# Side-chain substitutions in a minibinder against a ribonuclease P protein

The target was the ribonuclease P protein component from Candidatus Yanofskybacteria.

Target sequence: MALSKQYRLKKDREFKSVFKNGKAFEANFLFIRIKPNGLKVSRFGIAAPSKIFKKAAARNAVKRTVTEALMADMDRIMPGYDVVVGFRKPPVEGSLIKNELLGILKKTKLI

Starting binder: ENFTKKQEKRADKKVKKFEKKLKKKGIKVDASYDLIEIEDEKDPNMVGVLAIYKDKNGKYPAAFFKIPKD

A model of the two together, with the target as the first chain:
């Protein structure tokens, strides 16, 4: 399931701005980059690097897991930020993704 | 989304050029990348390449490139 259109980073300039001007935070296997956007919603991009997830099916699965977790809690997430969620190494199990995502969102006060 | 092997090869070349530029500045990195579907109004035949690496300070700087789909 993809993020609803209003919650997606879609343009190259949006990704560039988050990485150029955003604050970085990391956890065990996830990281995020966060930048204020001046809008009434937060927007998300998800990076599943090919060196970490070599099969396309694996990349799609972890992106879907992150997407589902974000959508499940979107009402609780602070609006007004452009955010990239990325993987810095493989998770030990896919079941850990949601908990780590929530943990880093709490750490960064987005929830 | 499935990306072609040709797109992956182009992305790898872009990332290697980027690593060489950083090396000239004294920054040694082993960048990883993801291919990203983008909506580019000026050129709809483009795919995004998000290159990410960890710097010596533990931060994750990145670069974003575009490559042709075909």
């Amino acid at each position: 399931m993809a993020l609803s259109k209003q919650y997606r980073l879609k343009k190259d300039r949006e990704f560039k701005s988050v990485f150029k001007n955003g604050k970085a935070f990391e956890a065990n296997f996830l990281f995020i980059r966060i930048k204020p956007n001046g809008l009434k919603v937060s927007r998300f991009g998800i990076a599943a690097p090919s060196k970490i997830f070599k099969k396309a099916a694996a990349r799609n699965a972890v992106k879907r897991t992150v997407t589902e977790a974000l959508m499940a809690d979107m009402d609780r997430i602070m609006p007004g930020y452009d955010v990239v969620v990325g993987f810095r190494k493989p998770p030990v199990e896919g079941s850990l993704i949601k908990n780590e995502l929530l943990g880093i969102l709490k750490k960064t006060k987005l929830i | 989304e499935n990306f072609t092997k040709k797109q992956e090869k182009r992305a790898d070349k872009k990332v290697k050029k980027f690593e060489k530029k950083l090396k000239k500045k004294g920054i040694k990195v082993d960048a990883s990348y993801d291919l990203i579907e983008i909506e580019d109004e000026k050129d709809p035949n483009m795919v995004g390449v998000l290159a990410i690496y960890k710097d010596k300070n533990g931060k994750y700087p990145a670069a974003f490139f575009k490559i042709p789909k075909d």

Nothing was measured experimentally: all structures and outcomes were computed predictions.

## 1. Ala31Asp and Glu37Tyr

Both substitutions lay in binder loops, where Ala31 made a backbone hydrogen bond to target Lys51 and Glu37 grazed target Lys10. The variant ranked far lower than its parent, the starting design. It could not be placed reliably on the target, so no contacts explained the loss.

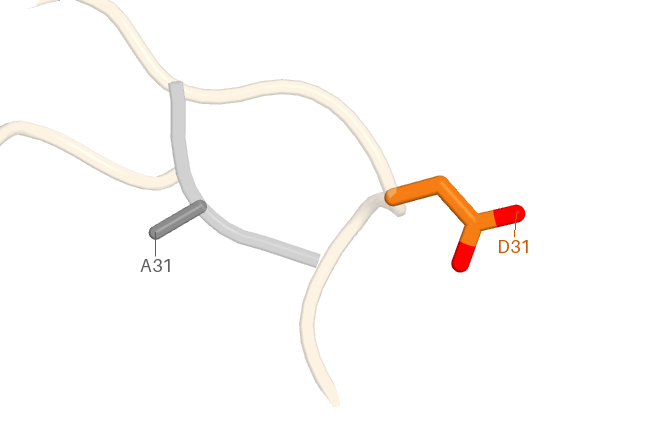
Ala31Asp laid onto the parent's pose, with the old side chain gray and the new one orange; target residues, blue elsewhere, are too distant to appear. Throughout, dashed lines are the polar contacts of just the one model drawn; the text follows the consensus of the predictions, so the two can differ.

## 2. Glu1Met and Glu41Asn

The binder's terminal Glu1 made a backbone hydrogen bond to target Asn60, and loop residue Glu41 formed a salt bridge with target Lys11. Predicted affinity was essentially unchanged, and the parent was kept. Met1 only brushed Asn60 and Asn41 found no lasting partner, suggesting that both original contacts were dispensable.

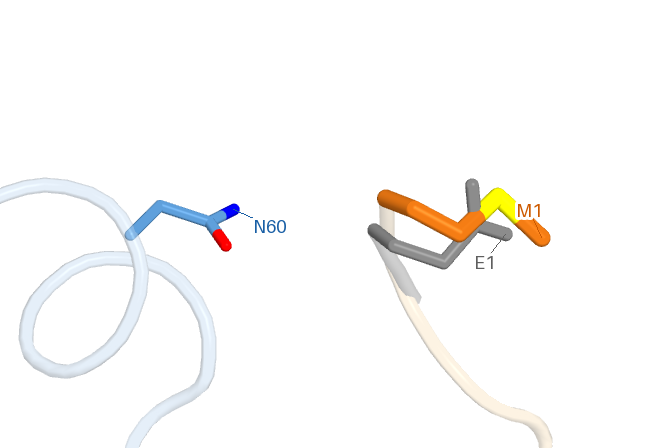
Glu1Met with target Asn60.

## 3. Leu35Glu and Ala62Asn

Leu35, in the binder's first strand, lightly touched target Lys63, while Ala62, in the third, rested against target Phe19. The variant was predicted to bind worse. Glu35 paired with target Arg59 and Asn62 hydrogen-bonded to target Lys16, but the binder shifted, losing its links to target Lys51 and its backbone pairing with Ser50. The new polar contacts apparently could not compensate.

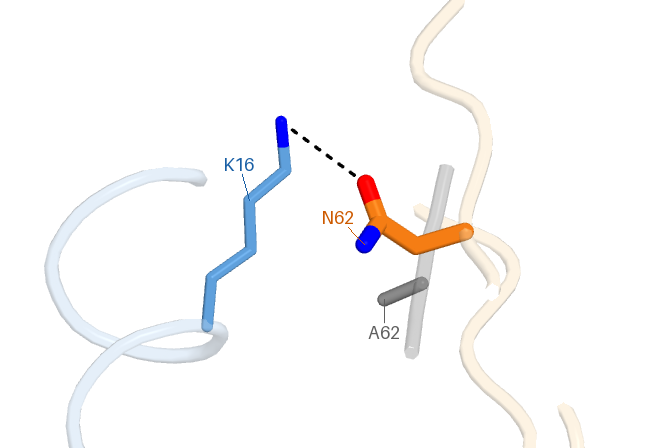
Ala62Asn with target Lys16, the old binder laid onto the new pose.

## 4. Glu8Thr and Glu41Gly

This round replaced Glu8 in the binder's helix and Glu41 in a loop, which formed salt bridges with target Arg59 and Lys11, respectively. The variant ranked level with the parent, which was retained. Neither new residue held a persistent contact, so these bridges probably contributed little, as is common for charge pairs exposed to water.

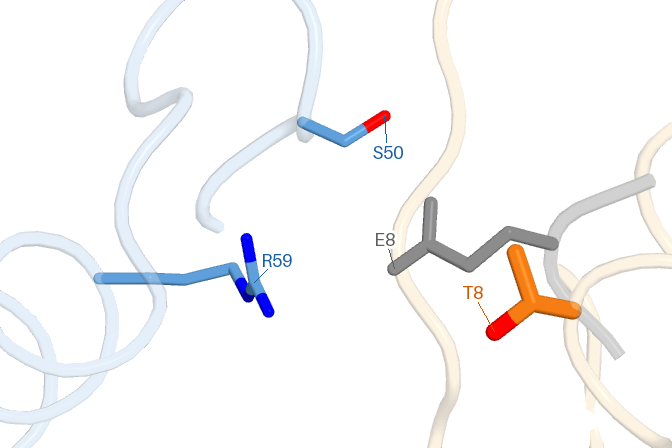
Glu8Thr with target Ser50 and Arg59.

## 5. Ala31Val and Ala62Gly

The substitutions returned to binder Ala31, bonded through its backbone to target Lys51, and Ala62, lying against target Phe19. The result was a large predicted gain, and this variant became the parent.

Val31 kept the backbone bond, while Gly62 hardly reached Phe19. Elsewhere, binder Leu50 met target Phe15, and binder Asp34 and Lys54 formed salt bridges with target Arg59 and Glu26. Removing a methyl group may have let the sheet settle, or the branched valine may have steadied the approach to the first strand; their effects could not be separated.

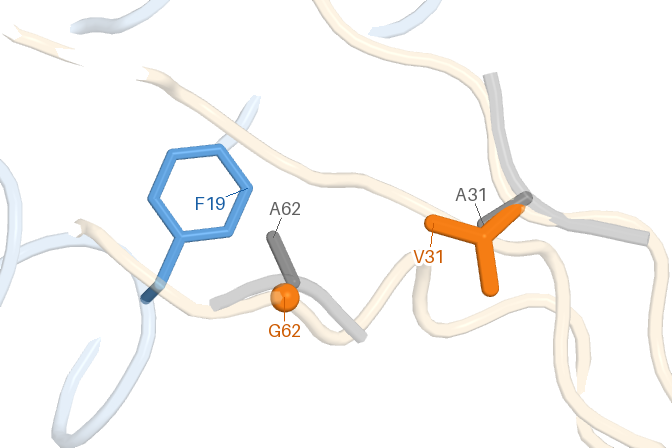
Ala31Val and Ala62Gly with target Phe19.

## 6. Gly62Asp and Lys66Ala

In the binder's third strand, Gly62 skimmed target Phe19 and Lys66 formed a salt bridge with target Asp12. The modelled interface deteriorated. Asp62 contacted Phe19 and paired with target Arg88, but Ala66 scarcely reached Asp12. Either the lost bridge or a carboxylate crowded against an aromatic ring could have been responsible.

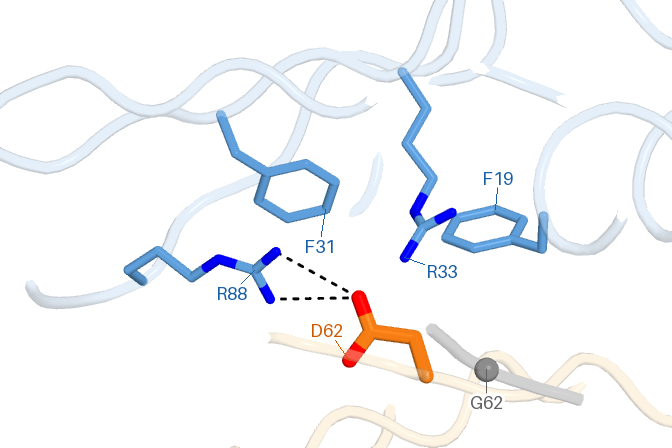
Gly62Asp with target Phe19, Phe31, Arg33 and Arg88.

## 7. Leu50Phe and Lys59Asn

Leu50, in the binder's second strand, sat against target Phe15 and Phe19; Lys59, in the third, made a backbone hydrogen bond to target Arg33. Predicted affinity decreased sharply. Phe50 extended its reach to target Ala47 and Val84, while Asn59 gave up the Arg33 bond, which binder Tyr60 took over. These contacts did not explain so large a loss, although the ring may have been too bulky.

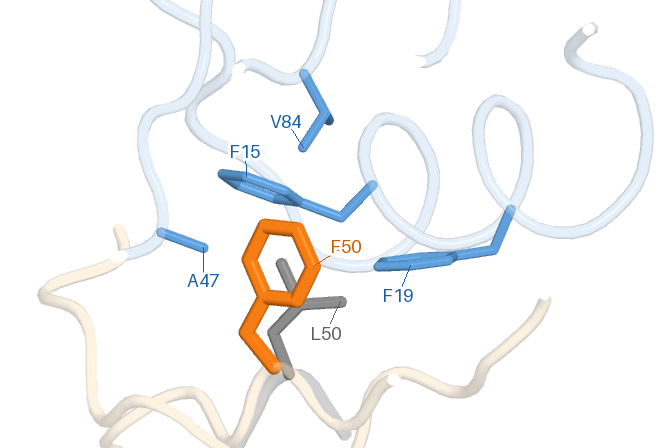
Leu50Phe with target Phe15, Phe19, Ala47 and Val84.

## 8. Glu1Gln and Asp34Phe

Binder Glu1 now made a backbone hydrogen bond to target Arg59. Asp34, in the first strand, lay against target Ala47 and Ala48, hydrogen-bonded to the Ala48 backbone, and paired with Arg59 and Lys63. The variant was predicted to bind much worse.

Gln1 kept only glancing contacts. Phe34 reached target Phe31 and Pro49, but the neighbouring backbone bonds to target Ser50 and Lys51 disappeared. Since position 1 had tolerated methionine, the likelier cause was the ring displacing the strand.

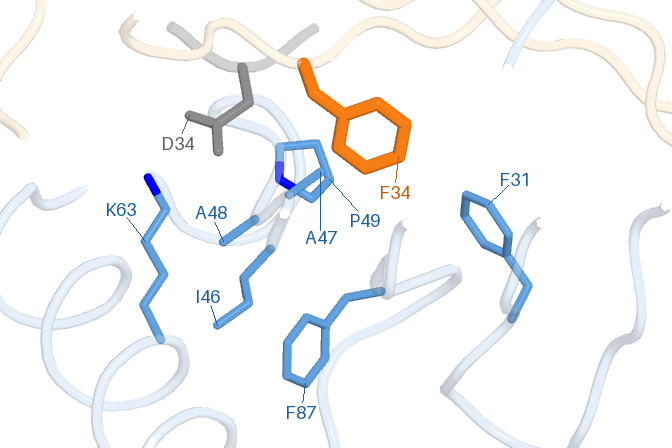
Asp34Phe with target Phe31, Ile46, Ala47, Ala48, Pro49, Lys63 and Phe87.

## 9. Asp34Glu and Ile38Tyr

Here binder Asp34, held beside target Ala48, Arg59 and Lys63, was lengthened with its charge preserved, and loop residue Ile38, which leaned on target Lys10, became aromatic. A large predicted loss followed. No dependable binding arrangement emerged, leaving the cause unresolved, though keeping the charge at position 34 was evidently not enough.

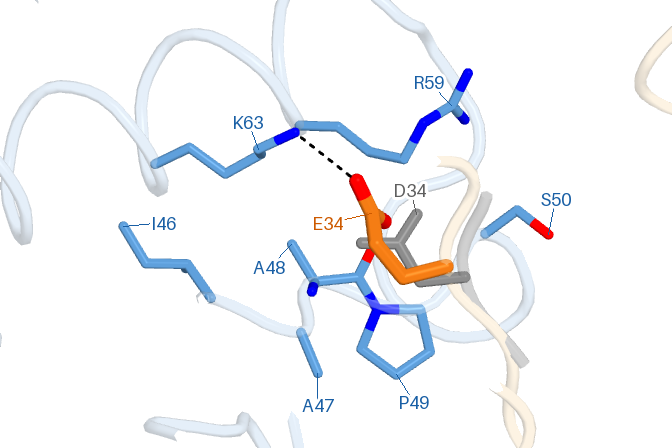
Asp34Glu with target Ile46 through Ser50, Arg59 and Lys63.

## 10. Leu50Met and Lys66Gly

Binder Leu50 contacted target Phe15 and Phe19, and binder Lys66 paired with target Asp12. The variant ranked below the parent. Met50, like phenylalanine before it, also reached target Ala47 and Val84, whereas Gly66 lost the salt bridge. The echo of round 6 suggested that Lys66 mattered, although the longer residue at position 50 could have shared the blame.

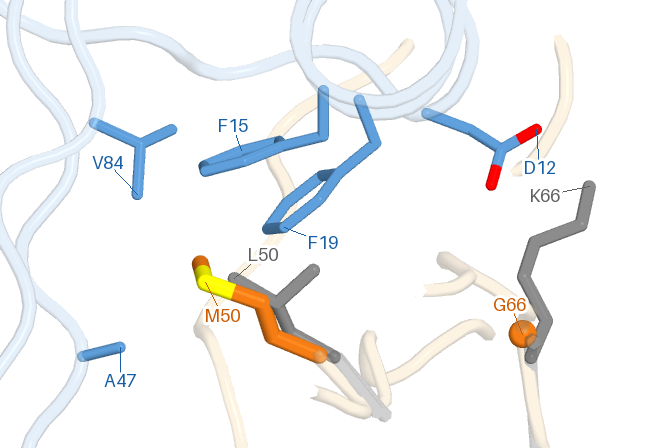
Leu50Met and Lys66Gly with target Asp12, Phe15, Phe19, Ala47 and Val84.

## 11. Asp34Ala and Tyr60Phe

This round removed the binder's Asp34 carboxylate, partner to target Ala48, Arg59 and Lys63, and the hydroxyl of third-strand Tyr60. The tyrosine lay against target Glu26, Phe31 and Arg88, hydrogen-bonding to the charged pair. The modelled interface held steady, and the parent stayed.

Ala34 touched only target Ala47, binder Glu8 regained target Arg59, and Phe60 preserved the ring's packing. Position 34 therefore seemed to need compactness more than charge, and position 60 its ring more than its hydroxyl.

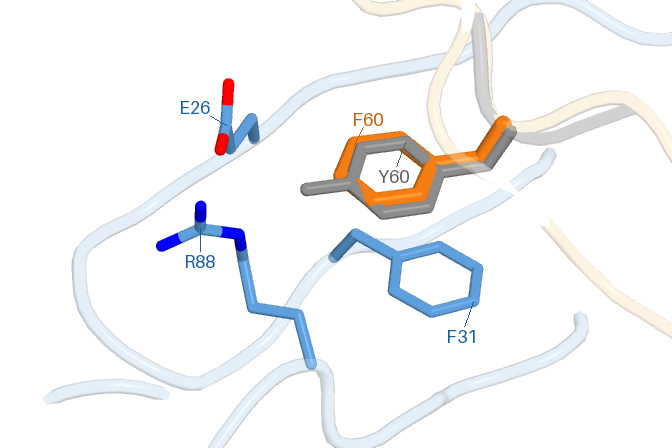
Tyr60Phe with target Glu26, Phe31 and Arg88.

## 12. Asp30Asn and Tyr60Arg

Asp30, in a binder loop, formed a salt bridge with target Lys51, while the Tyr60 ring nestled among target Glu26, Phe31 and Arg88. Predicted affinity decreased steeply. Asn30 had no stable partner. Arg60 paired with Glu26 in place of binder Lys54, but brought positive charge close to Arg88. Repulsion, loss of the ring and the broken Lys51 bridge were all plausible contributors.

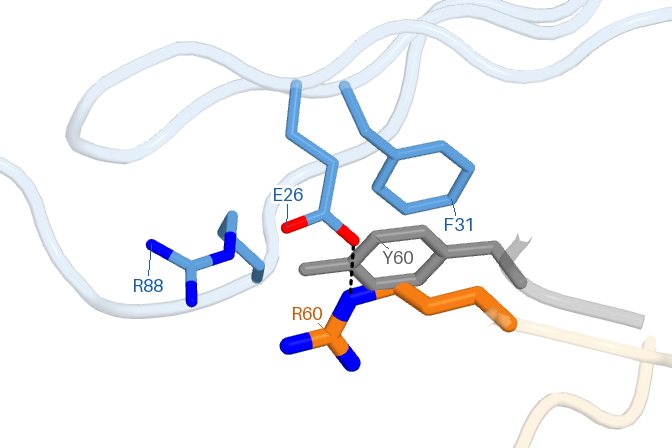
Tyr60Arg with target Glu26, Phe31 and Arg88.

## 13. Ile36Phe and Pro61Gln

Ile36, in the binder's first strand, rested on target Phe15; Pro61, in the third, made marginal contact with target Phe19 and Arg33. The modelled interface improved, and the variant was carried forward as the parent.

Phe36 retained Phe15 and spread across target Gly45, Ile46 and Ala47, where the small glycine and alanine probably left room for a ring. Gln61 remained peripheral, but replacing proline restored a backbone NH and may have regularised the strand, so the gain could not be assigned to Phe36 alone.

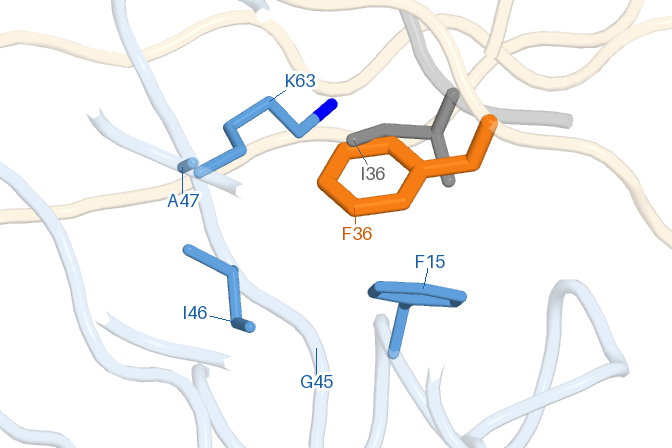
Ile36Phe with target Phe15, Gly45, Ile46, Ala47 and Lys63.

## 14. Ser32Trp and Phe64Trp

Ser32, in the binder's first strand, hydrogen-bonded to target Ser50 and Lys51, and third-strand Phe64 lay against target Asp12, Phe15 and Lys16. The variant ranked well below the parent. Trp64 kept those neighbours and added a hydrogen bond to Asp12. Trp32 reached target Pro49, Ile52 and Arg88, but the serine's bonds vanished, as did binder Val31's bond to Lys51. Bulk had probably disturbed a closely fitted polar site.

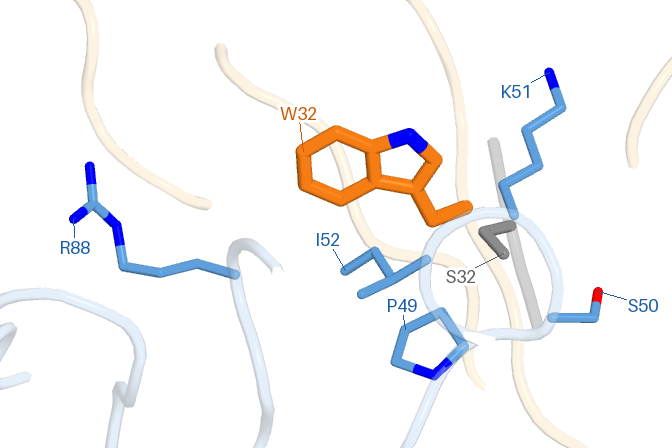
Ser32Trp with target Pro49, Ser50, Lys51, Ile52 and Arg88.

## 15. Glu37Tyr and Ile38Glu

In the loop after the binder's first strand, Glu37 now paired with target Arg8, and Ile38 leaned on target Lys10. The pair of substitutions brought a large predicted loss. Tyr37 merely grazed Lys10, while Glu38 and binder Asp40 sat near the similarly charged target Asp12. Binder Glu39 lost its backbone pairing with Lys10, and Phe36 some of its packing, suggesting that repulsion and the missing bridge had unseated the loop.

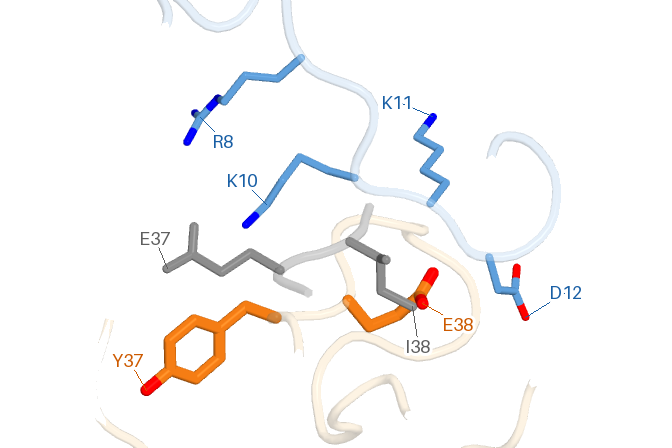
Ile38Glu and Glu37Tyr with target Arg8, Lys10, Lys11 and Asp12.

## 16. Glu39Arg and Lys66His

Binder Glu39 lay along target Lys10, joined backbone to backbone, and Lys66 formed its salt bridge with target Asp12. The variant was predicted to bind far worse. Arg39 lost the backbone pairing and approached positively charged target Arg8, while the shorter, largely neutral His66 hardly touched Asp12. Both substitutions probably weakened the charge complementarity.

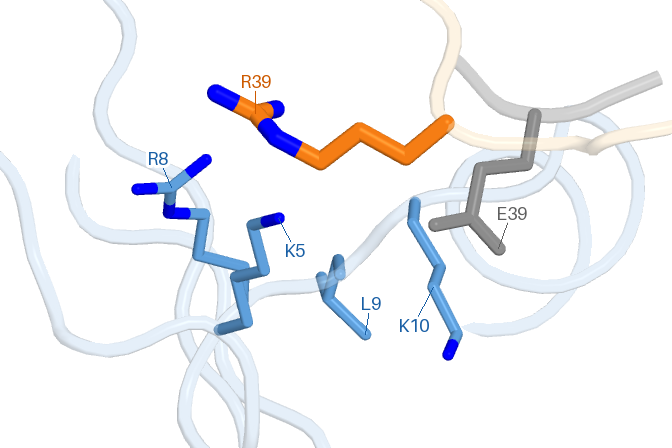
Glu39Arg with target Lys5, Arg8, Leu9 and Lys10.

## The resulting design and the target's preferences

The best design, from round 13, carried Ala31Val, Ile36Phe, Pro61Gln and Ala62Gly. It ranked far higher than the starting binder, and its interface was predicted with confidence.

Final binder: ENFTKKQEKRADKKVKKFEKKLKKKGIKVDVSYDLFEIEDEKDPNMVGVLAIYKDKNGKYQGAFFKIPKD

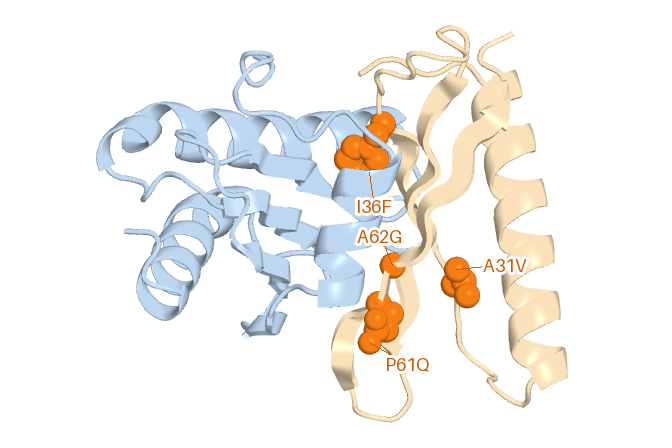
The final complex, with the target pale blue, the binder pale orange and side chains that differ from the start as orange spheres.

Because substitutions came in pairs, the preferences at individual positions remain inferences. The predictions favored a binder whose residues 31 to 34 fitted closely along target Ala48 to Lys51, with valine at 31, serine at 32, backbone pairing at 33 and a compact residue at 34. They favored hydrophobic cover for target Phe15, Phe19 and Phe31, supplied by binder Phe36, Leu50, Ile52, Phe64 and an aromatic ring at 60, with glycine leaving room at 62.

Around this core, they favored binder Asp30 beside target Lys51, binder Glu37, Ile38 and Glu39 along target Arg8 and Lys10, and binder Lys66 opposite target Asp12. The glutamates at 1, 8 and 41 appeared expendable. The changes to avoid, by the same predictions, were added bulk at 32, 34 or 50, polar side chains at 62, lost backbone bonds to target Ser50, Lys51 or Lys10, and like charges near target Arg8, Asp12 or Arg88.